The binder, an antibody Fv, covered two helical stretches and their adjoining loops on a winged helix-turn-helix transcriptional regulator from Phenylobacterium conjunctum. This surface combined nonpolar alanine, valine and methionine side chains with charged glutamates and arginines.

Target sequence: MVITMDEQEISLSSTAAFLCASLAEGSRVLGVDPVSTLIILSAMQETDARPRSASALSRQLGLARETARRRVQDLRKAGFLAPPSSDEDGLELIERAEIAALSVMLADLAIQHARTFDGGRPVVDGPAQDTSF

Starting binder: VH: DVQLQESGPSLVKPSQTLSLTCSVTGDSVTNGWWSWIRKFPGNRLEYMGYVSKKGKTVYNPSLKSRISITRDTSKNQYYLDLNSVTTEDTATYYCANLLKFYWGQGTLVTVSA VL: DIVLTQSPATLSVTPGNSVSLSCRASQSVKAIFHWYQQKSHESPRLLIKYADTLASGIPSRFSGSGSGTDFTLSINSVETEDFGMYFCQQFKSDLLTFGGGTKLEIK

Predicted starting complex, target first:
Amino acid sequence: MVITMDEQEISLSSTAAFLCASLAEGSRVLGVDPVSTLIILSAMQETDARPRSASALSRQLGLARETARRRVQDLRKAGFLAPPSSDEDGLELIERAEIAALSVMLADLAIQHARTFDGGRPVVDGPAQDTSF
Amino acid sequence: DVQLQESGPSLVKPSQTLSLTCSVTGDSVTNGWWSWIRKFPGNRLEYMGYVSKKGKTVYNPSLKSRISITRDTSKNQYYLDLNSVTTEDTATYYCANLLKFYWGQGTLVTVSA
Amino acid sequence: DIVLTQSPATLSVTPGNSVSLSCRASQSVKAIFHWYQQKSHESPRLLIKYADTLASGIPSRFSGSGSGTDFTLSINSVETEDFGMYFCQQFKSDLLTFGGGTKLEIK
């Protein structure tokens, strides 16, 4: 897909806003810092890209290996991640209402972000937007 | 659009079990976080409990020996059973999803001899 | 349990004036804190989500503020359609509670 310079600026602005809102509001809902929110988001992935270890998480998020290890331990203590099993050092989320609320919030943000595009092109004449989350 | 609709008896005798059904359209009961709330005369709201996506139930401690929330995925419904009711259980009962902010219209249940 | 105490219990106001409704938590709560309106014979209607975010379709005369233990719902220039009950709600660690409500009535 080839887009104009104005469309590139709108796409970047809309995408940056979506990423910022997702991280900021997600951190508020979860009651944790943004790094911890990124770790929880990584563990929410339902694809082969989902990290299965602190080392994989470190590579995916660009965290120092010791930082990833310590943050995973902190999230286990806080009741967001399950303890590791004997067979793997997995990153399994514990079922919590805060994570479900995050999922609902992210779905709403993604829909709002998608509405800034039509057929893969950003909407240049910007309609009025409902930004409530 | 998601709609929640309560159904069940409007009158229940003391010591009986109050049983209500919530019929859900536009969403699946398997998505979880489906709850029951009641409003007493005098406008006080009480959260009763919920069922999570994985089927975990969490109940208000004041009700935990009397309450059961279950679901039926084939009918896309979830249920409230409240045992051993007294006149103090007279209220308007709502089914709701408080994470998605969906509410049913409410159904008044009177507990009277 | 986290107790939410709403004050005042009843608030009489002349349309056009502004009001503030208080909700105080017995211990600190996180951002899963919401405000609802309920009119007679209706289901609760979401007004403010996550303490300060206006819900879709709610007029901008409604606003929410606060954190921790003290939360405020403000209504600027009350209209006749605003009369009814107002409830706060919190959810923390599987504990969901409602406030006792504030009745907003015409003076």
């Amino acid at each position: 897909m080839v887009i104009t310079m104005d469309e590139q600026e709108i796409s970047l602005s809309s995408t940056a806003a979506f990423l910022c809102a997702s991280l900021a509001e997600g951190s508020r809902v979860l009651g944790v810092d943004p790094v911890s929110t990124l770790i929880i988001l990584s563990a929410m992935q339902e694809t082969d890209a989902r990290p299965r270890s602190a080392s994989a998480l470190s590579r995916q998020l660009g965290l120092a290996r010791e930082t990833a290890r310590r943050r995973v331990q902190d999230l286990r203590k806080a009741g967001f991640l399950a303890p590791p099993s004997s067979d793997e050092d997995g990153l399994e989320l514990i079922e919590r209402a805060e994570i479900a609320a995050l999922s609902v919030m992210l779905a709403d943000l993604a829909i709002q972000h998608a509405r800034t595009f039509d057929g893969g092109r950003p909407v240049v004449d910007g309609p009025a937007q409902d930004t409530s989350f | 659009d998601v709609q929640l609709q309560e159904s069940g008896p409007s009158l229940v005798k003391p010591s009986q079990t109050l049983s209500l059904t919530c019929s859900v359209t536009g969403d699946s009961v398997t998505n979880g976080w489906w709850s029951w709330i009641r409003k007493f005369p005098g406008n006080r709201l009480e959260y009763m409990g919920y069922v999570s996506k994985k089927g975990k139930t969490v109940y208000n401690p004041s009700l935990k020996s009397r309450i059961s929330i279950t679901r039926d995925t084939s009918k896309n419904q979830y249920y409230l059973d409240l045992n051993s009711v007294t006149t103090e259980d007279t209220a308007t009962y709502y089914c709701a999803n408080l994470l998605k902010f969906y509410w049913g219209q409410g159904t008044l249940v009177t507990v009277s001899a | 349990d986290i107790v939410l105490t709403q004050s005042p219990a009843t608030l009489s106001v002349t349309p056009g004036n502004s009001v503030s409704l208080s909700c105080r938590a017995s211990q600190s709560v996180k951002a899963i804190f919401h405000w609802y309106q309920q009119k007679s014979h209706e289901s609760p209607r979401l007004l403010i989500k996550y303490a300060d975010t206006l819900a879709s379709g709610i007029p901008s005369r409604f606003s929410g503020s606060g954190s921790g233990t003290d939360f405020t719902l403000s209504i600027n220039s009350v209209e006749t359609e605003d009369f009814g009950m107002y409830f706060c709600q919190q959810f923390k660690s599987d504990l969901l509670t409602f406030g006792g409500g504030t009745k907003l009535e015409i003076k």

All structures and outcomes described here were computed, and none was tested experimentally. Binder residues carry the prefix H: (heavy chain) or L: (light chain) and are numbered sequentially along each chain; target residues have no prefix. Each mutant was compared with the baseline, the best design up to that point.

## Mutant 1: L:Y50S + L:A55P

L:Tyr50 packed against Val29 and Met105 and made a backbone hydrogen bond to Arg28; L:Ala55 had no lasting contact. The pair was predicted to be detrimental to binding. Serine kept the hydrogen bond but lost the packing, a plausible cause, although the proline, which made no contact, may have contributed.

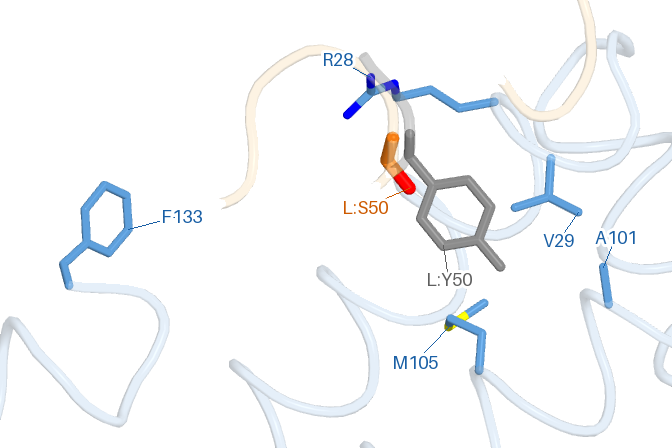
L:Y50S near Arg28, Val29 and Met105, with the old side chain gray, the new one orange and target residues blue. Dashes in these pictures mark polar contacts in a single prediction; a bond that most other predictions lack is treated as absent in the text.

## Mutant 2: L:K49M + L:Y50W

The framework residue L:Lys49 grazed Asp108, while L:Tyr50 lay against Val29 and Met105. Simulations predicted that this mutant would bind far less favorably than the baseline. No reliable binding geometry emerged, so contacts could not explain the loss.

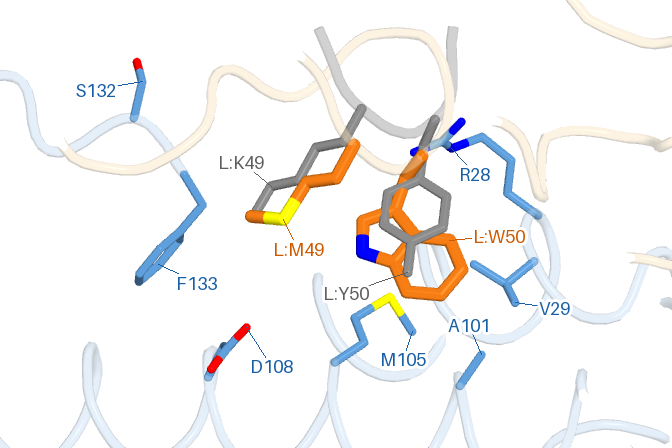
L:K49M + L:Y50W with Val29, Met105 and Asp108.

## Mutant 3: H:L99Y + L:K30R

H:Leu99 rested on Ala100, and L:Lys30 brushed Gly31. Introducing both substitutions lowered the predicted affinity. Tyrosine spread over Ala97, Ala100 and Ala101, and arginine hydrogen-bonded to the Gly31 backbone, but H:Lys53 lost its backbone bond to Glu95. The larger residues may have disturbed the fit nearby.

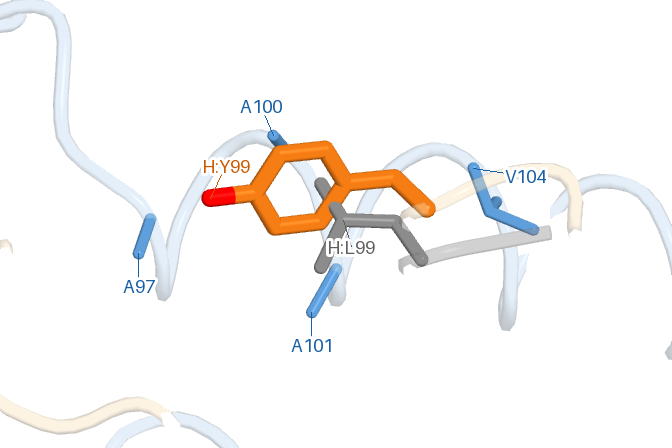
H:L99Y with Ala97, Ala100 and Ala101.

## Mutant 4: L:I32R + L:T53E

L:Ile32 contacted Val29 and Glu98, whereas L:Thr53 had no steady partner. The computed effect on binding was detrimental. Arginine formed a salt bridge with Glu98 but approached Arg96, and the new glutamate lay near Glu25, suggesting that repulsion outweighed the gain.

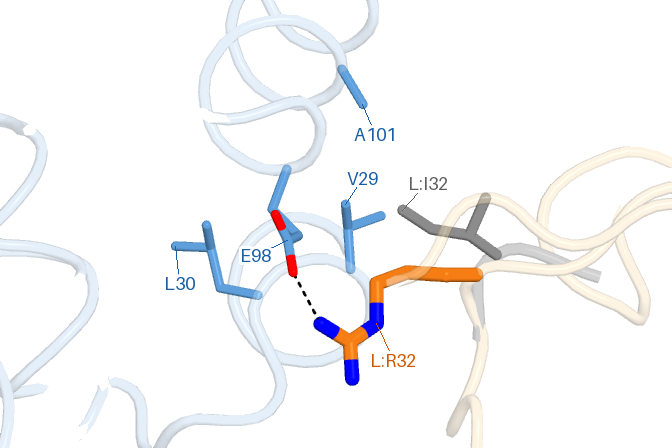
L:I32R with Val29 and Glu98.

## Mutant 5: L:Y50W + L:L54D

L:Tyr50 spanned Val29 and Met105, and L:Leu54 lay outside the interface. The mutant was predicted to bind less favorably than the baseline. Tryptophan reached Ala101, Val104 and Met105 but left Val29, so the larger ring perhaps fitted less well; its effect was not separated from the aspartate's.

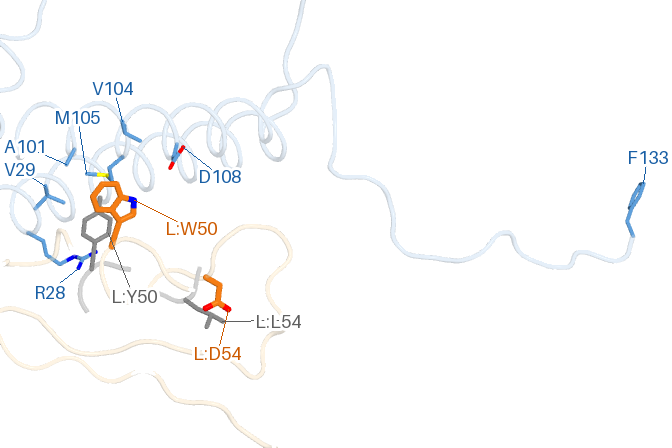
L:Y50W + L:L54D with Val29, Ala101, Val104 and Met105.

## Mutant 6: L:Y50I + L:D52K

L:Tyr50 touched Arg28, Val29 and Met105, and L:Asp52 formed a salt bridge with Arg28. Together, the substitutions reduced the expected affinity. Isoleucine did not reach Met105, and lysine put a positive charge beside Arg28. Either could account for the decline.

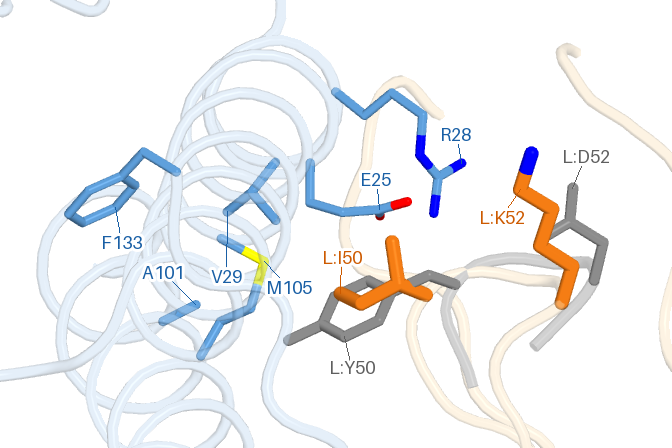
L:Y50I + L:D52K with Arg28, Val29 and Met105.

## Mutant 7: L:A55G

L:Ala55 made no persistent contact with the target. Its substitution was predicted to be neutral and was not retained. Glycine made no contact either, suggesting that the methyl group mattered little.

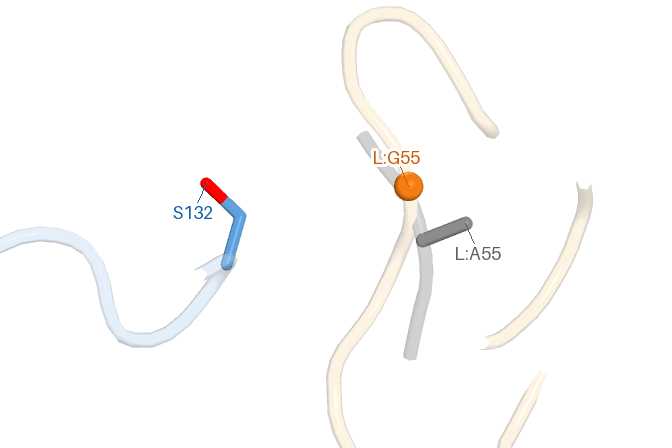
L:A55G with Ser132.

## Mutant 8: L:Y50D

Here L:Tyr50, the partner of Val29 and Met105, was replaced alone. In simulations, the mutant's predicted binding was less favorable than the baseline's. The binder shifted, and aspartate lay against Arg28, close to Glu25. Lost nonpolar packing and repulsion between the acids were likely causes.

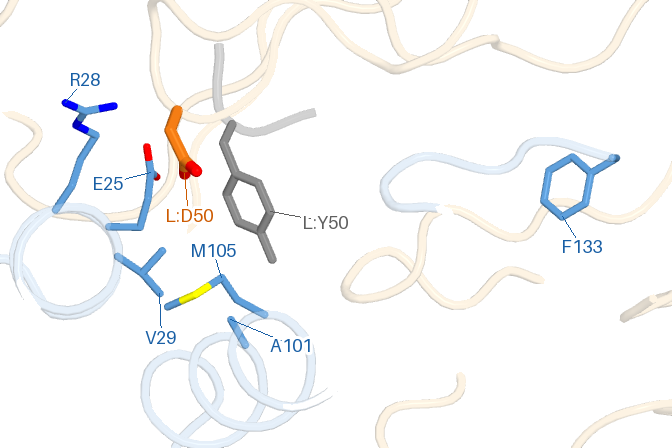
L:Y50D with Glu25, Arg28, Val29 and Met105.

## Mutant 9: L:A31Y

L:Ala31 sat against Arg28. Introducing tyrosine left the predicted affinity about the same, and the baseline stood. The ring touched Val29 as well as Arg28, so the position apparently had room for bulk without benefiting from it.

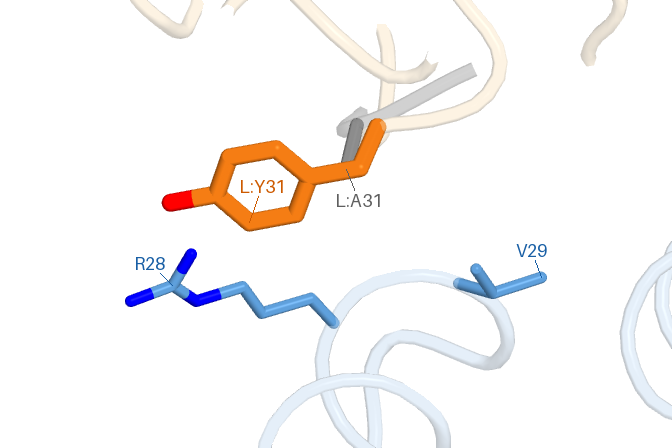
L:A31Y with Arg28 and Val29.

## Mutant 10: L:Y50P

L:Tyr50 engaged Arg28 through its backbone while packing against Val29 and Met105. Proline was computed to be detrimental to binding. It held no stable contact, and the salt bridge from L:Asp52 to Arg28 disappeared. Proline lacks an amide hydrogen and constrains the backbone, which may have compounded the loss of the aromatic ring.

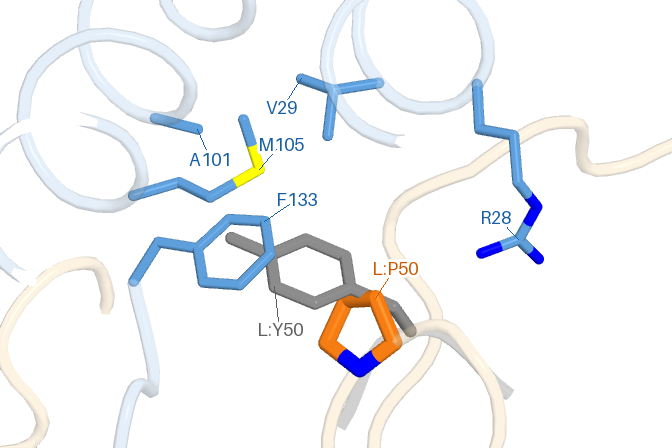
L:Y50P with Arg28, Val29 and Met105.

## Mutant 11: L:K49Y + L:T53P

L:Lys49 lightly touched Asp108, and L:Thr53 had no regular contact. The mutant was modelled as binding less favorably than the baseline. Tyrosine found no partner, proline only skimmed Arg28, and L:Asp52 lost its salt bridge, possibly because the loop was distorted.

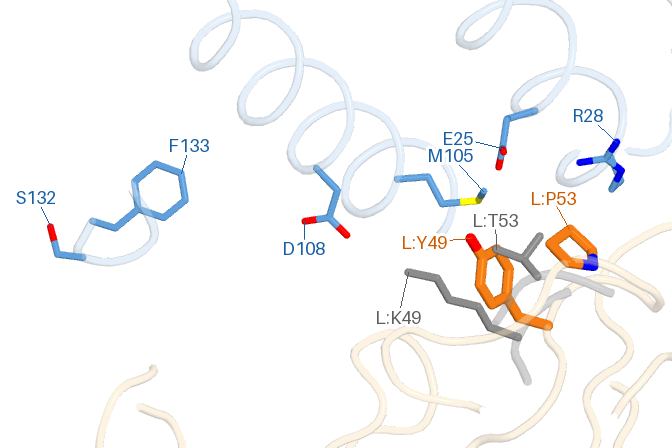
L:K49Y + L:T53P with Arg28 and Asp108.

## Mutant 12: L:D94N

L:Asp94 had no consistent contact with the target. Introducing asparagine roughly preserved the computed affinity, and the starting design remained the baseline. The amide also stayed unengaged, probably explaining why removing the charge mattered little.

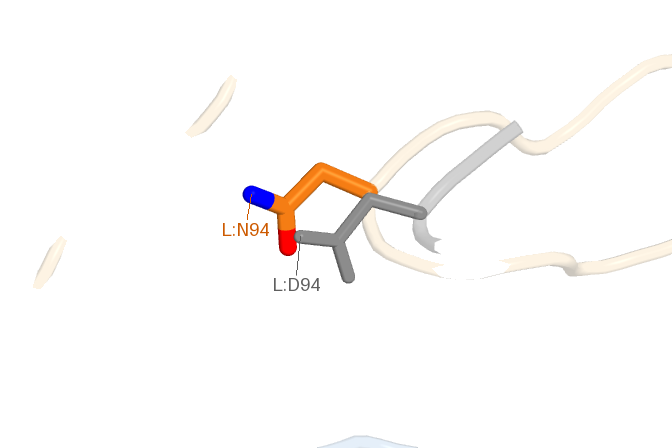
L:D94N, with no target residue near enough to be drawn.

## Mutant 13: H:K100R + L:S93D

H:Lys100 leaned on Val104, and the L:Ser93 backbone hydrogen-bonded to Glu98. The pair was predicted to be beneficial for binding, and this mutant became the baseline. Arginine kept the Val104 contact, while aspartate only grazed Arg96 and Glu98. These contacts did not explain the gain, and neither substitution was tested alone.

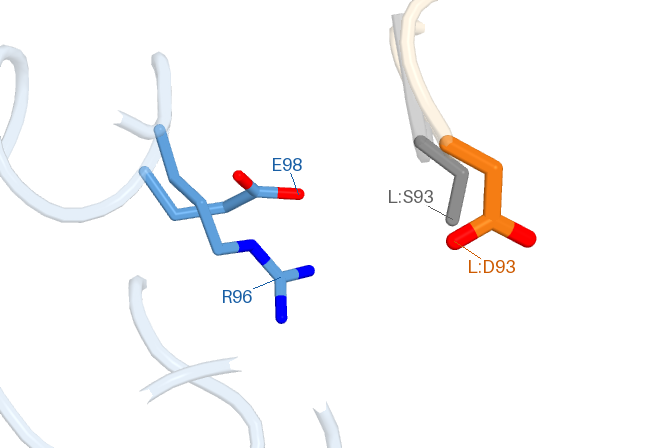
L:S93D with Arg96 and Glu98.

## Mutant 14: L:T53V + L:F91R

In the new baseline, L:Thr53 brushed Arg28 and L:Phe91 rested on Ala97. The mutant was predicted to bind about as favorably and was not adopted. The binder shifted, valine met Phe133 and arginine stayed on Ala97, while L:Tyr50 left Met105. Gains and losses may have cancelled.

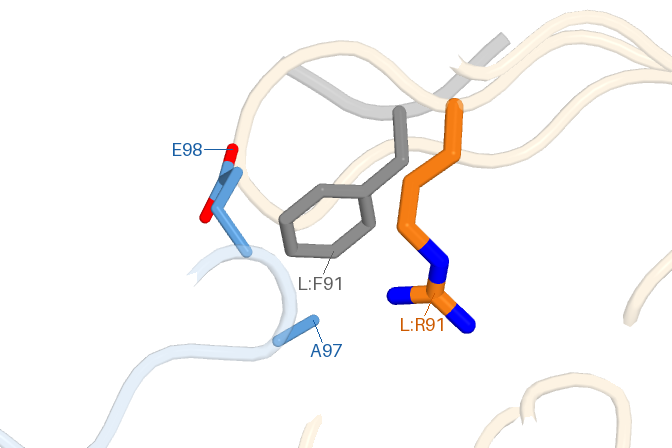
L:F91R with Ala97 and Glu98.

## Mutant 15: L:K30H

L:Lys30 made only marginal contact with Gly31. Introducing histidine raised the predicted affinity, and the substitution was carried forward. The ring settled against Gly31 and the binder moved: L:Ala31 gained a hydrogen bond between its backbone and that of Arg28, and L:Lys49 formed a salt bridge with Asp108. L:Tyr50 and L:Asp52 lost their bonds to Arg28, leaving the aspartate near Glu25. A compact ring may have suited the exposed backbone at Gly31.

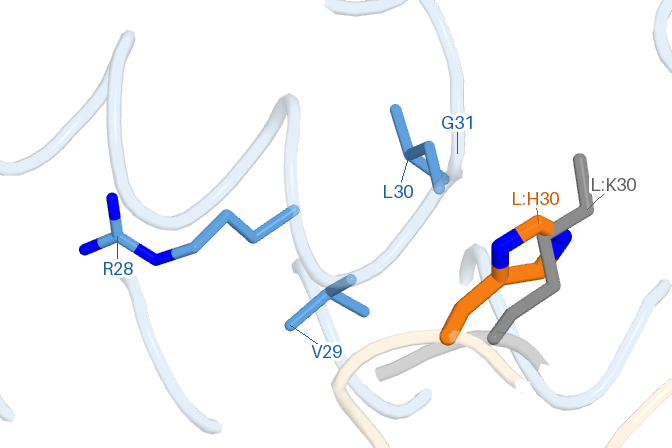
L:K30H with Arg28, Val29, Leu30 and Gly31.

## Mutant 16: L:I32L + L:D52T

L:Ile32 packed against Val29 and Glu98, and L:Asp52 now lay near the like charge of Glu25. The pair was computed to be beneficial and was retained. Leucine kept both contacts, threonine hydrogen-bonded to Arg28, L:His30 reached Leu30, and the L:Ala31 backbone bond moved to Val29. Relieved repulsion, better loop packing or both could explain the gain.

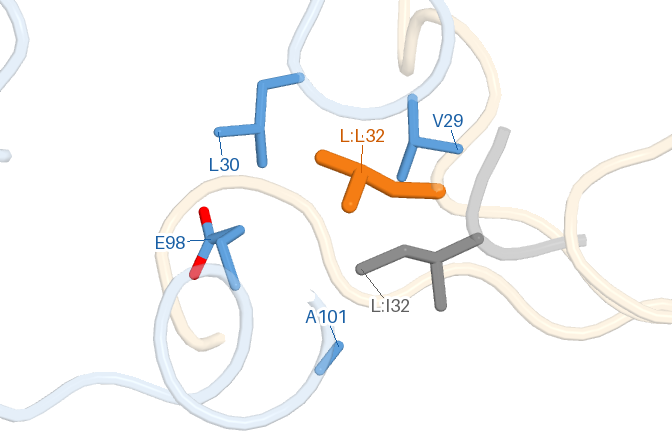
L:I32L with Val29, Leu30 and Glu98.

## Mutant 17: H:S52H + L:F91R

H:Ser52 touched and hydrogen-bonded to Glu95, and L:Phe91 now covered Ala97 and Ala101. The mutant was predicted to bind far less favorably than the baseline. Histidine kept the Glu95 contacts, but H:Trp33 and H:Lys54 lost theirs, and arginine scarcely reached the alanines. Because L:F91R had been tolerated in mutant 14, crowding by histidine was a plausible cause, although the baseline and accompanying substitution differed.

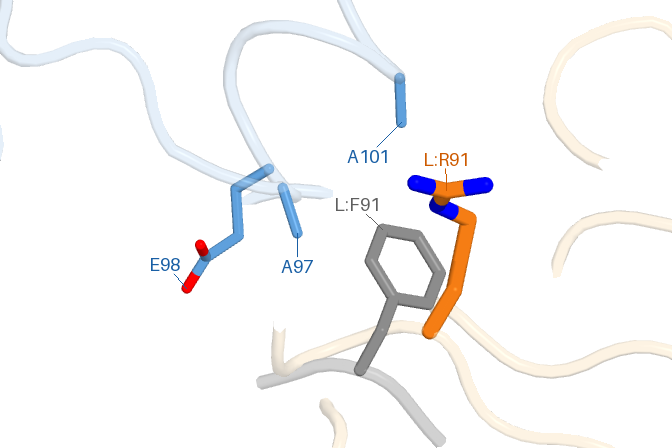
L:F91R with Ala97, Glu98 and Ala101.

## The final design and the target's preferences

The best design was mutant 16, which carried H:K100R + L:K30H + L:I32L + L:D52T + L:S93D. It was predicted to bind far more favorably than the starting design, with a confidently modelled interface.

Final binder: VH: DVQLQESGPSLVKPSQTLSLTCSVTGDSVTNGWWSWIRKFPGNRLEYMGYVSKKGKTVYNPSLKSRISITRDTSKNQYYLDLNSVTTEDTATYYCANLLRFYWGQGTLVTVSA VL: DIVLTQSPATLSVTPGNSVSLSCRASQSVHALFHWYQQKSHESPRLLIKYATTLASGIPSRFSGSGSGTDFTLSINSVETEDFGMYFCQQFKDDLLTFGGGTKLEIK

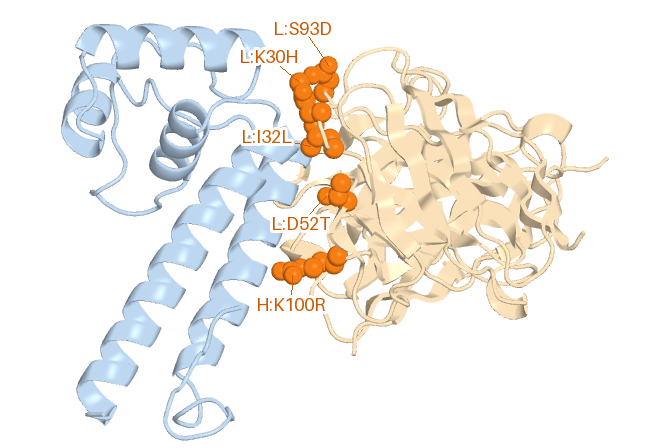
The final complex, with the target pale blue, the binder pale orange and side chains that differ from the start as orange spheres.

Around Val29, the predictions favored keeping L:Tyr50, the only residue tried there that packed against both Val29 and Met105. They also favored L:His30 against Leu30 and Gly31, the only gain traced to a single substitution. Nonpolar L:Leu32 and the uncharged hydrogen-bonding L:Thr52 were favored as a pair.

On the other stretch, H:Trp33, H:Leu99 and L:Phe91 covered the alanines with nonpolar side chains, while the small H:Ser52 and its loop held Glu95. H:Arg100 and L:Asp93, also favored jointly, formed salt bridges with Asp108 and Arg96, respectively, in the final model.

The predictions argued against replacing L:Tyr50 and, less certainly because the substitutions were paired, against enlarging H:Ser52 or H:Leu99, placing acids near Glu25, or placing a positive charge beside Arg28. Overall, they favored close-fitting nonpolar residues bordered by complementary polar groups; added contact alone did not ensure better predicted binding.